The starting design is a 94-residue helical minibinder that rests its fourth and fifth helices against a DUF4177 domain-containing protein from Actinomycetes.

Target: MGIFKDAKANTASADAQKAAQAGQTVFVARFNYPATHHGLSGQIADWSVQIQAVESAGWRVEHFSVAADTKGRPEAYVMFRRH

Starting binder: GPSLAEAVRDPGRYSEEELRRAAARSSLRELRAALDELKRRQREEGEFGEEADEYFEEAQQQIDFYGNNPTALQNAMAALLIALRRILRRLEAQ

The two are predicted to dock like this:
Amino acid sequence: MGIFKDAKANTASADAQKAAQAGQTVFVARFNYPATHHGLSGQIADWSVQIQAVESAGWRVEHFSVAADTKGRPEAYVMFRRH
Amino acid sequence: GPSLAEAVRDPGRYSEEELRRAAARSSLRELRAALDELKRRQREEGEFGEEADEYFEEAQQQIDFYGNNPTALQNAMAALLIALRRILRRLEAQ
């Protein structure tokens, strides 16, 4: 179901736009691992659309990192630079 | 359009846009209460079927993840209500 993916992309876009309007030159986002992702391989569409939403707001990924959350699920930390 | 309480009572009765608007107008307190009510109905009665369990988990993840960000919680509630609407309408068509 793409409904939650779209909701997260809208939130990421809003956050990125606010950061740009505030004059930030670096924006760091944290993306949770989606509860609806069941595959062991393939695209993590939630992360792809959120990154795309931030880049469409005038940012570019510079660094991508993954860490475990408190339940051992991966989460992404993505550093963007104003593009 | 419907209030959040009305949308929560019967998501299948309203359009997806009406559900989005109901969530978007709602306070953090209302959003948390709505999630708690929907969770109780799913846990206690299985109202939305097993398919809904992952949608409830996703909504709870967003609330845990974003804390008090109203936009994020409003978007998460809208997504949950729309997912539940789709399930309910399929059940009604059977």
């Amino acid at each position: 179901m793409g409904i939650f993916k779209d909701a997260k992309a809208n939130t990421a876009s809003a956050d990125a736009q606010k950061a740009a309007q505030a004059g930030q030159t670096v924006f760091v986002a944290r993306f949770n691992y989606p509860a609806t992702h069941h595959g062991l391989s393939g695209q993590i569409a939630d992360w792809s659309v959120q990154i795309q939403a931030v880049e469409s707001a005038g940012w570019r990924v510079e660094h991508f990192s993954v860490a475990a959350d408190t339940k051992g699920r991966p989460e992404a930390y993505v550093m963007f630079r104003r593009h | 359009g419907p209030s959040l309480a009305e949308a929560v009572r019967d998501p299948g009765r309203y359009s997806e846009e009406e559900l989005r608007r109901a969530a978007a107008r709602s306070s953090l307190r209302e959003l948390r209460a709505a999630l708690d009510e929907l969770k109780r109905r799913q846990r206690e009665e299985g109202e939305f079927g097993e398919e809904a369990d992952e949608y409830f988990e996703e909504a709870q993840q967003q609330i845990d993840f974003y804390g008090n960000n109203p936009t994020a919680l409003q978007n998460a509630m809208a997504a949950l209500l729309i997912a539940l609407r789709r399930i309910l309408r399929r059940l009604e068509a059977q």

The binder's Y55, A59, A79, I82 and R86 gather around the target's nonpolar M1, I3 and F4. Along the fourth helix, E58 forms a salt bridge with target K8, Q61 hydrogen bonds to a target loop, and F65 lies against the strand at R30, F31 and N32. Nothing here is measured: all structures and outcomes are computed predictions. Each variant is built on the best design so far, called the template, and compared with it.

## Variant 1: Q61->H/N75->Q

Q61->H/N75->Q likely makes the binder tighter. H61 keeps the hydrogen bond to the backbone of target Y33 and adds one to N32. Q75, longer than asparagine by a methylene, bonds to target N10 instead of T11. Either new partnership could explain the gain, which comes despite binder E57 losing its salt bridge to target R73. Both swaps enter the template.

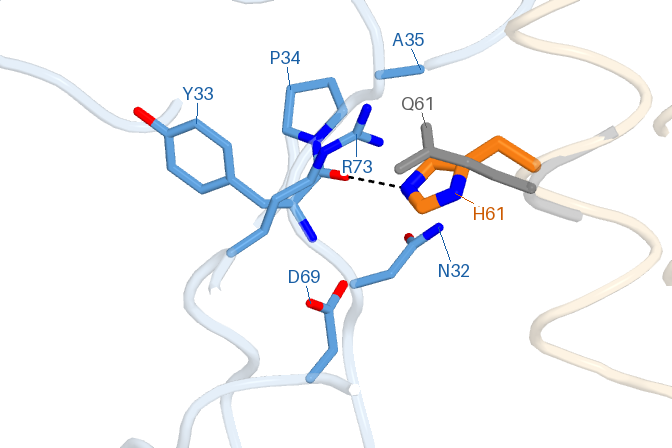
Q61->H beside target N32, Y33, P34, A35 and R73, with the old side chain gray, the new one orange and target residues blue. The close-ups each come from a single predicted structure, whose polar contacts are dashed; a bond that most other predictions lack is treated as absent in the text.

## Variant 2: E57->W

The E57->W variant loses predicted affinity. Glutamate rests against target A35, whereas tryptophan finds no lasting partner, and binder E58 loses its bond to the A35 backbone. The large ring seems to unsettle the loop contacts and offer nothing in return.

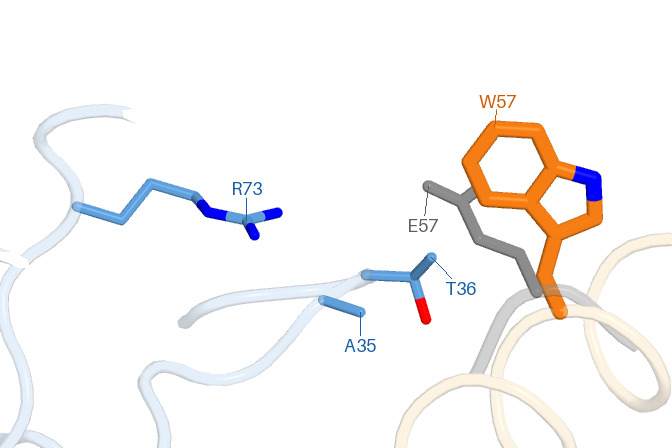
E57->W near target A35, T36 and R73.

## Variant 3: E54->R/H61->W

With E54->R/H61->W in place, the target is predicted to be engaged less well. R54 still touches target M1 but leaves T36. W61 lies against target N32 and R73 without histidine's hydrogen bonds, and binder E57 and E58 lose their hold on A35. Both swaps may loosen the grip on this loop.

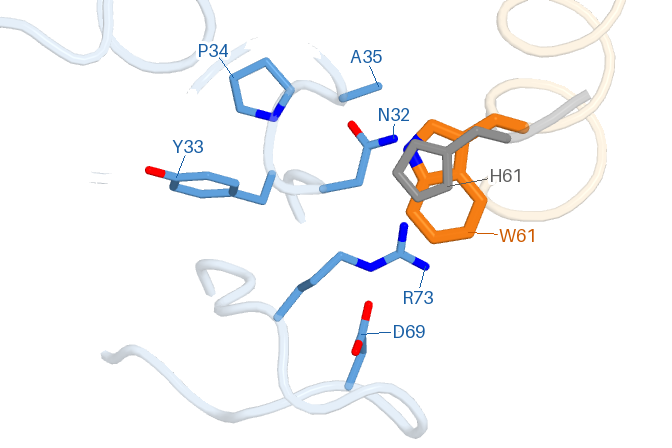
H61->W among target N32, Y33, P34, A35 and R73.

## Variant 4: Y55->E

Y55->E yields a much looser binder in the prediction. Tyrosine covers target M1 and F4, while glutamate reaches only F4, and contacts farther along the helix fade. This lone swap probably costs so much because it replaces a broad ring with a charge beside nonpolar side chains.

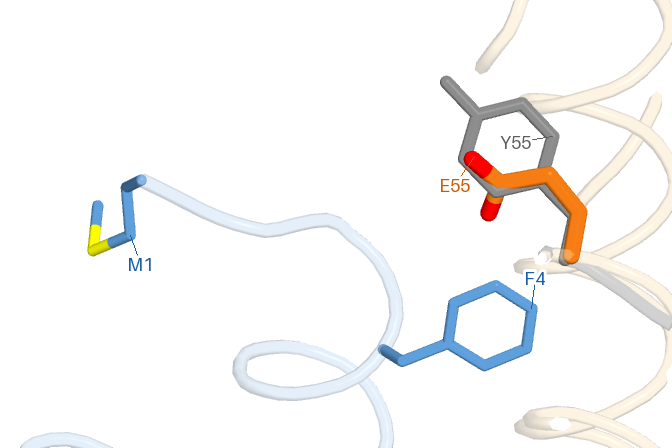
Y55->E beside target M1 and F4.

## Variant 5: E58->N/Q62->K

It would seem that E58->N/Q62->K leaves predicted affinity far lower. The binder has no reliable placement, so its new contacts are unknown. In the template both positions meet target K8. Removing its acidic partner and setting another lysine beside it plausibly turns attraction into repulsion.

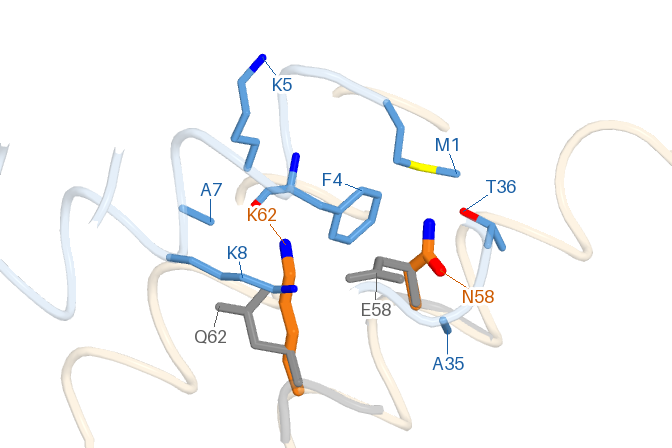
E58->N/Q62->K overlaid on the template's pose, near target F4, K8 and A35.

## Variant 6: Y55->M/E58->I/F65->I/N69->K

Y55->M/E58->I/F65->I/N69->K likely makes the binder far looser. M55 preserves contact with target M1 and F4, and K69 turns a hydrogen bond with target D15 into a salt bridge. However, I58 cannot bond to K8 or the A35 backbone, and I65 retains only N32 on the target strand. These losses presumably outweigh the new charge pair.

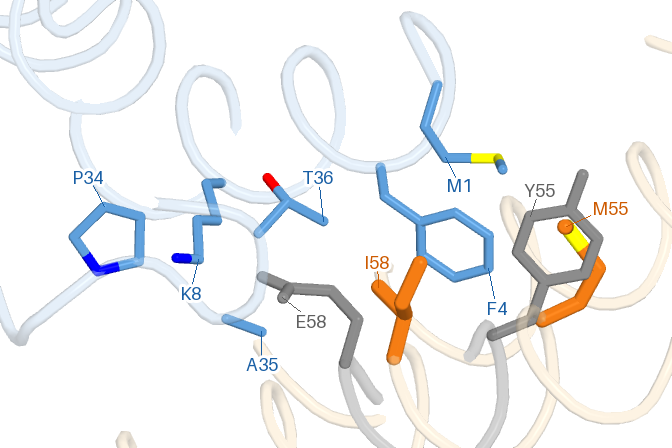
E58->I and Y55->M near target M1, F4, K8 and A35.

## Variant 7: T71->Q/A79->M

The T71->Q/A79->M variant loses much of its predicted affinity, and its position on the target becomes uncertain. In the template, T71 touches target T11 and A79 sits against I3 and F4. An alanine that close may leave no room for methionine, although Q71 could share the blame.

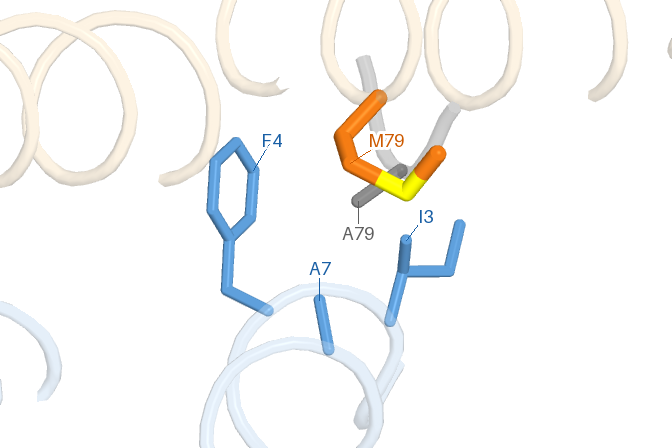
A79->M facing target I3, F4 and A7.

## Variant 8: Q75->V/R86->M

With Q75->V/R86->M in place, predicted engagement is far worse, and no dependable pose emerges. Valine cannot make glutamine's hydrogen bond to target N10, and its branched side chain is less suited to a helix. Methionine looks a reasonable neighbor for target I3, so position 75 is the likelier culprit, though neither swap is tested alone.

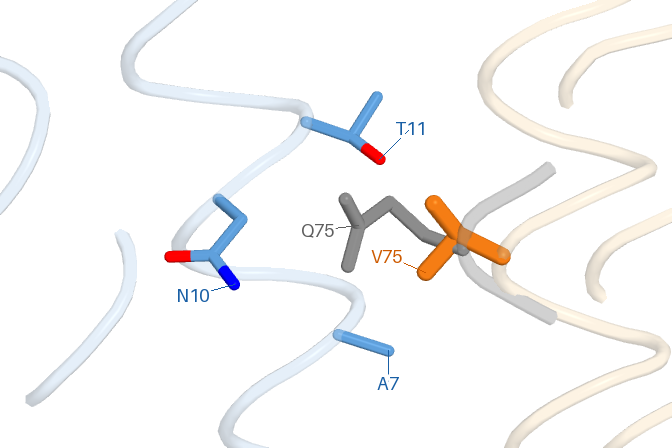
Q75->V near target A7, N10 and T11.

## Variant 9: E58->R

E58->R yields a far looser predicted binder with no settled pose. This swap alone puts a positive charge where glutamate pairs with target K8 and bonds to the A35 backbone. Arginine might seem a good match for the nearby target D46, but the K8 pairing appears to matter more, consistent with the asparagine and isoleucine variants.

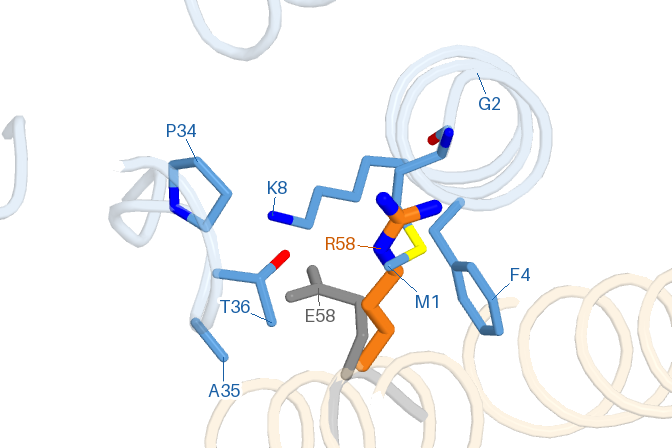
E58->R overlaid on the template's pose, near target F4, K8, P34 and A35.

## Variant 10: A59->S/F65->Y

It would seem that A59->S/F65->Y leaves predicted affinity lower. S59 only grazes target F4. Y65 gains a hydrogen bond to target E75 but gives up F31, and its binder neighbor Y66 leaves T11 and Q50. New polar contacts also appear elsewhere, yet apparently do not repay the lost packing.

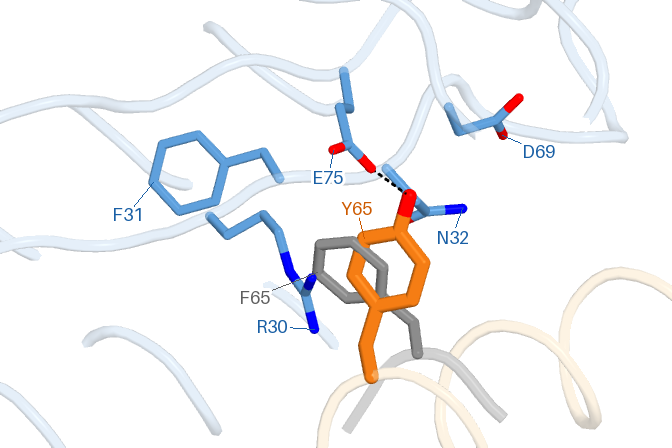
F65->Y beside target R30, F31, N32 and E75.

## Variant 11: F65->M/N69->Q/Q75->K/A76->L

F65->M/N69->Q/Q75->K/A76->L likely makes the binder much looser, and it can no longer be placed with confidence. The swaps remove the ring from the target strand, alter the partners of target D15 and N10, and add bulk near F4 and A7. The cause cannot be singled out.

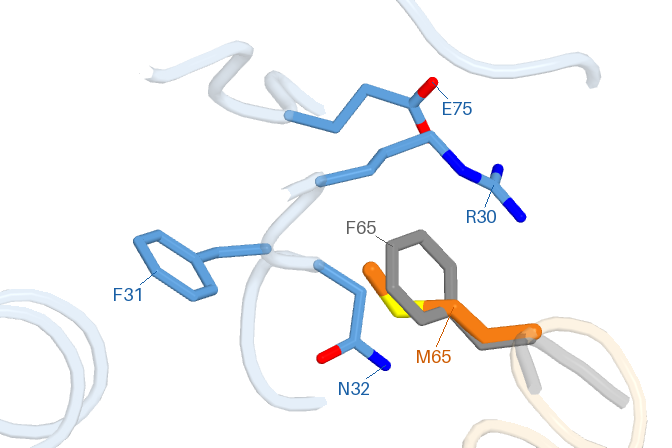
F65->M overlaid on the template's pose, near target R30, F31, N32 and E75.

## Variant 12: E57->F/Q62->L/F65->W/A83->I

The E57->F/Q62->L/F65->W/A83->I variant suffers a large drop in predicted affinity. Locally much looks favorable: L62 meets target A7 and K8, W65 covers the strand and reaches E75, and I83 contacts I3. But F57, like tryptophan earlier, finds no stable partner, and binder E58 loses its bonds to K8 and A35. The added bulk may pull that anchor out of position.

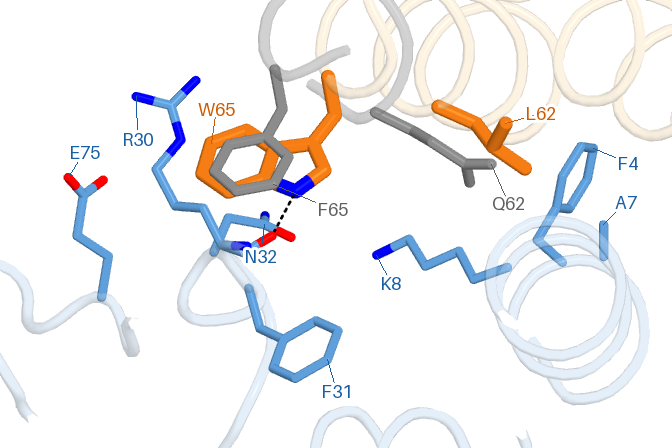
F65->W and Q62->L near target A7, K8, R30, F31 and N32.

## Variant 13: R86->W

With R86->W in place, the target is predicted to be engaged better. Both side chains lie against target I3, and the only added contact is between binder F65 and target E75, so the contacts explain little. A broad indole probably covers isoleucine better than a flexible, charged arginine does. W86 joins the template.

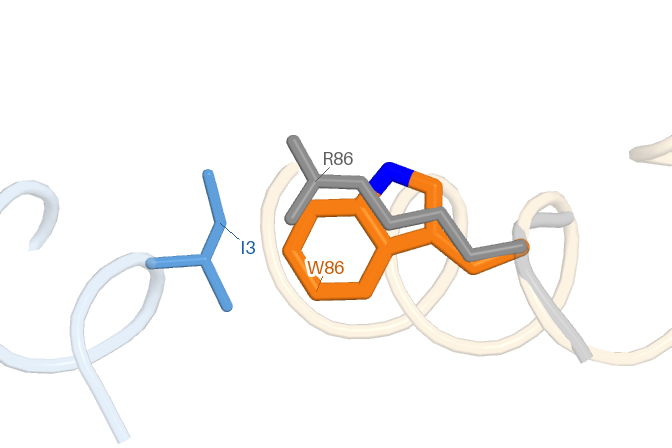
R86->W against target I3.

## Variant 14: E16->D/A79->S

E16->D/A79->S yields a much looser predicted binder without a trustworthy pose. Binder E16 has no regular contact with the target, which points toward position 79. Serine there would press a hydroxyl against target I3 and F4, whose side chains offer it no hydrogen bond.

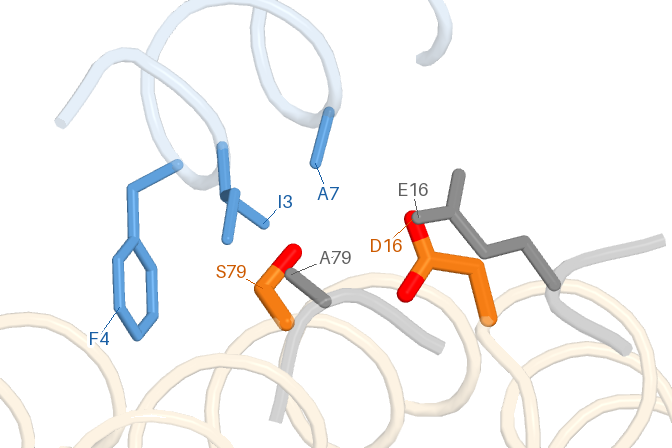
A79->S, from the E16->D/A79->S variant, near target I3, F4 and A7.

## Variant 15: E45->S/A79->S

It would seem that E45->S/A79->S leaves predicted affinity far lower, again with an uncertain pose. Binder E45 also lies outside the contact surface. Seeing the same collapse with a different companion swap strongly suggests that S79 is responsible, without strictly isolating it.

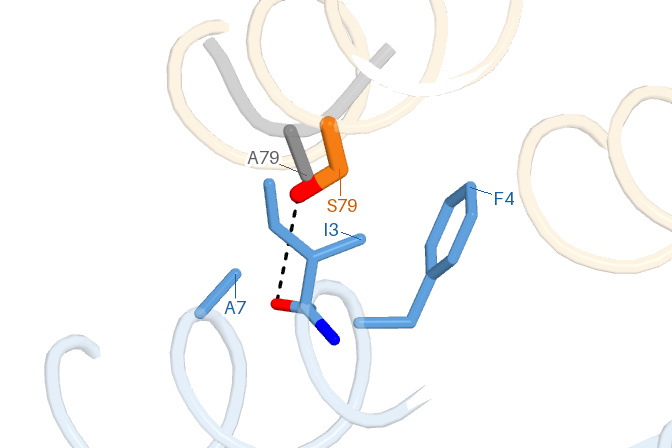
A79->S facing target I3, F4 and A7.

## Variant 16: E54->P/Q60->E/Q62->L/T71->E

E54->P/Q60->E/Q62->L/T71->E likely makes the binder tighter. L62 adds nonpolar contact with target F4 while staying against K8, and E71 trades T11 for a salt bridge with K18. P54 keeps T36 but leaves M1, and E60 has no steady partner. Binder H61 shifts from the loop toward target R73, keeping its bond to N32.

Unlike in the earlier leucine variant, E58 holds on to K8, and it now bonds to N32 too. L62 and E71 are plausible sources of the gain, but the credit belongs to the set, and all four swaps are kept.

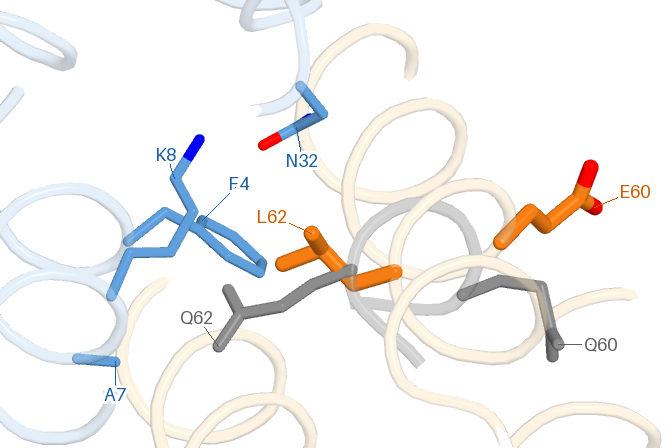
Q62->L and Q60->E, shown with target F4, A7, K8 and N32.

## What the target wants

The best design overall is variant 16, which carries E54->P/Q60->E/Q61->H/Q62->L/T71->E/N75->Q/R86->W. It is predicted to bind far better than the starting design, with a confidently modelled interface.

Final binder: GPSLAEAVRDPGRYSEEELRRAAARSSLRELRAALDELKRRQREEGEFGEEADPYFEEAEHLIDFYGNNPEALQQAMAALLIALRWILRRLEAQ

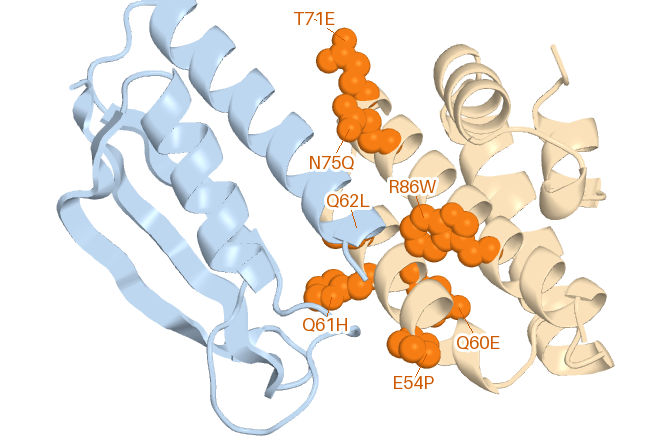
The final complex, with the target pale blue, the binder pale orange and side chains that differ from the start as orange spheres.

The predictions favor nonpolar cover for the target's M1, I3 and F4: aromatic rings at binder positions 55 and 86, leucine at 62, isoleucine at 82, and small alanines at 59 and 79. They also favor phenylalanine at 65 against the target strand.

Around this packing, the main polar anchor appears to be binder E58, paired with target K8 and bonded to the A35 backbone. The best design supports it with H61 bonding to target N32, Q75 to N10 and E71 to K18, although these swaps are only tested in combination.

The predictions argue against losing the acid at 58, putting an acid at 55 or placing a large ring at 57. Less directly, they disfavor a polar or bulky residue at 79 and replacements for F65. New contacts are unlikely to help if they disturb the K8 salt bridge or the close fit around I3 and F4.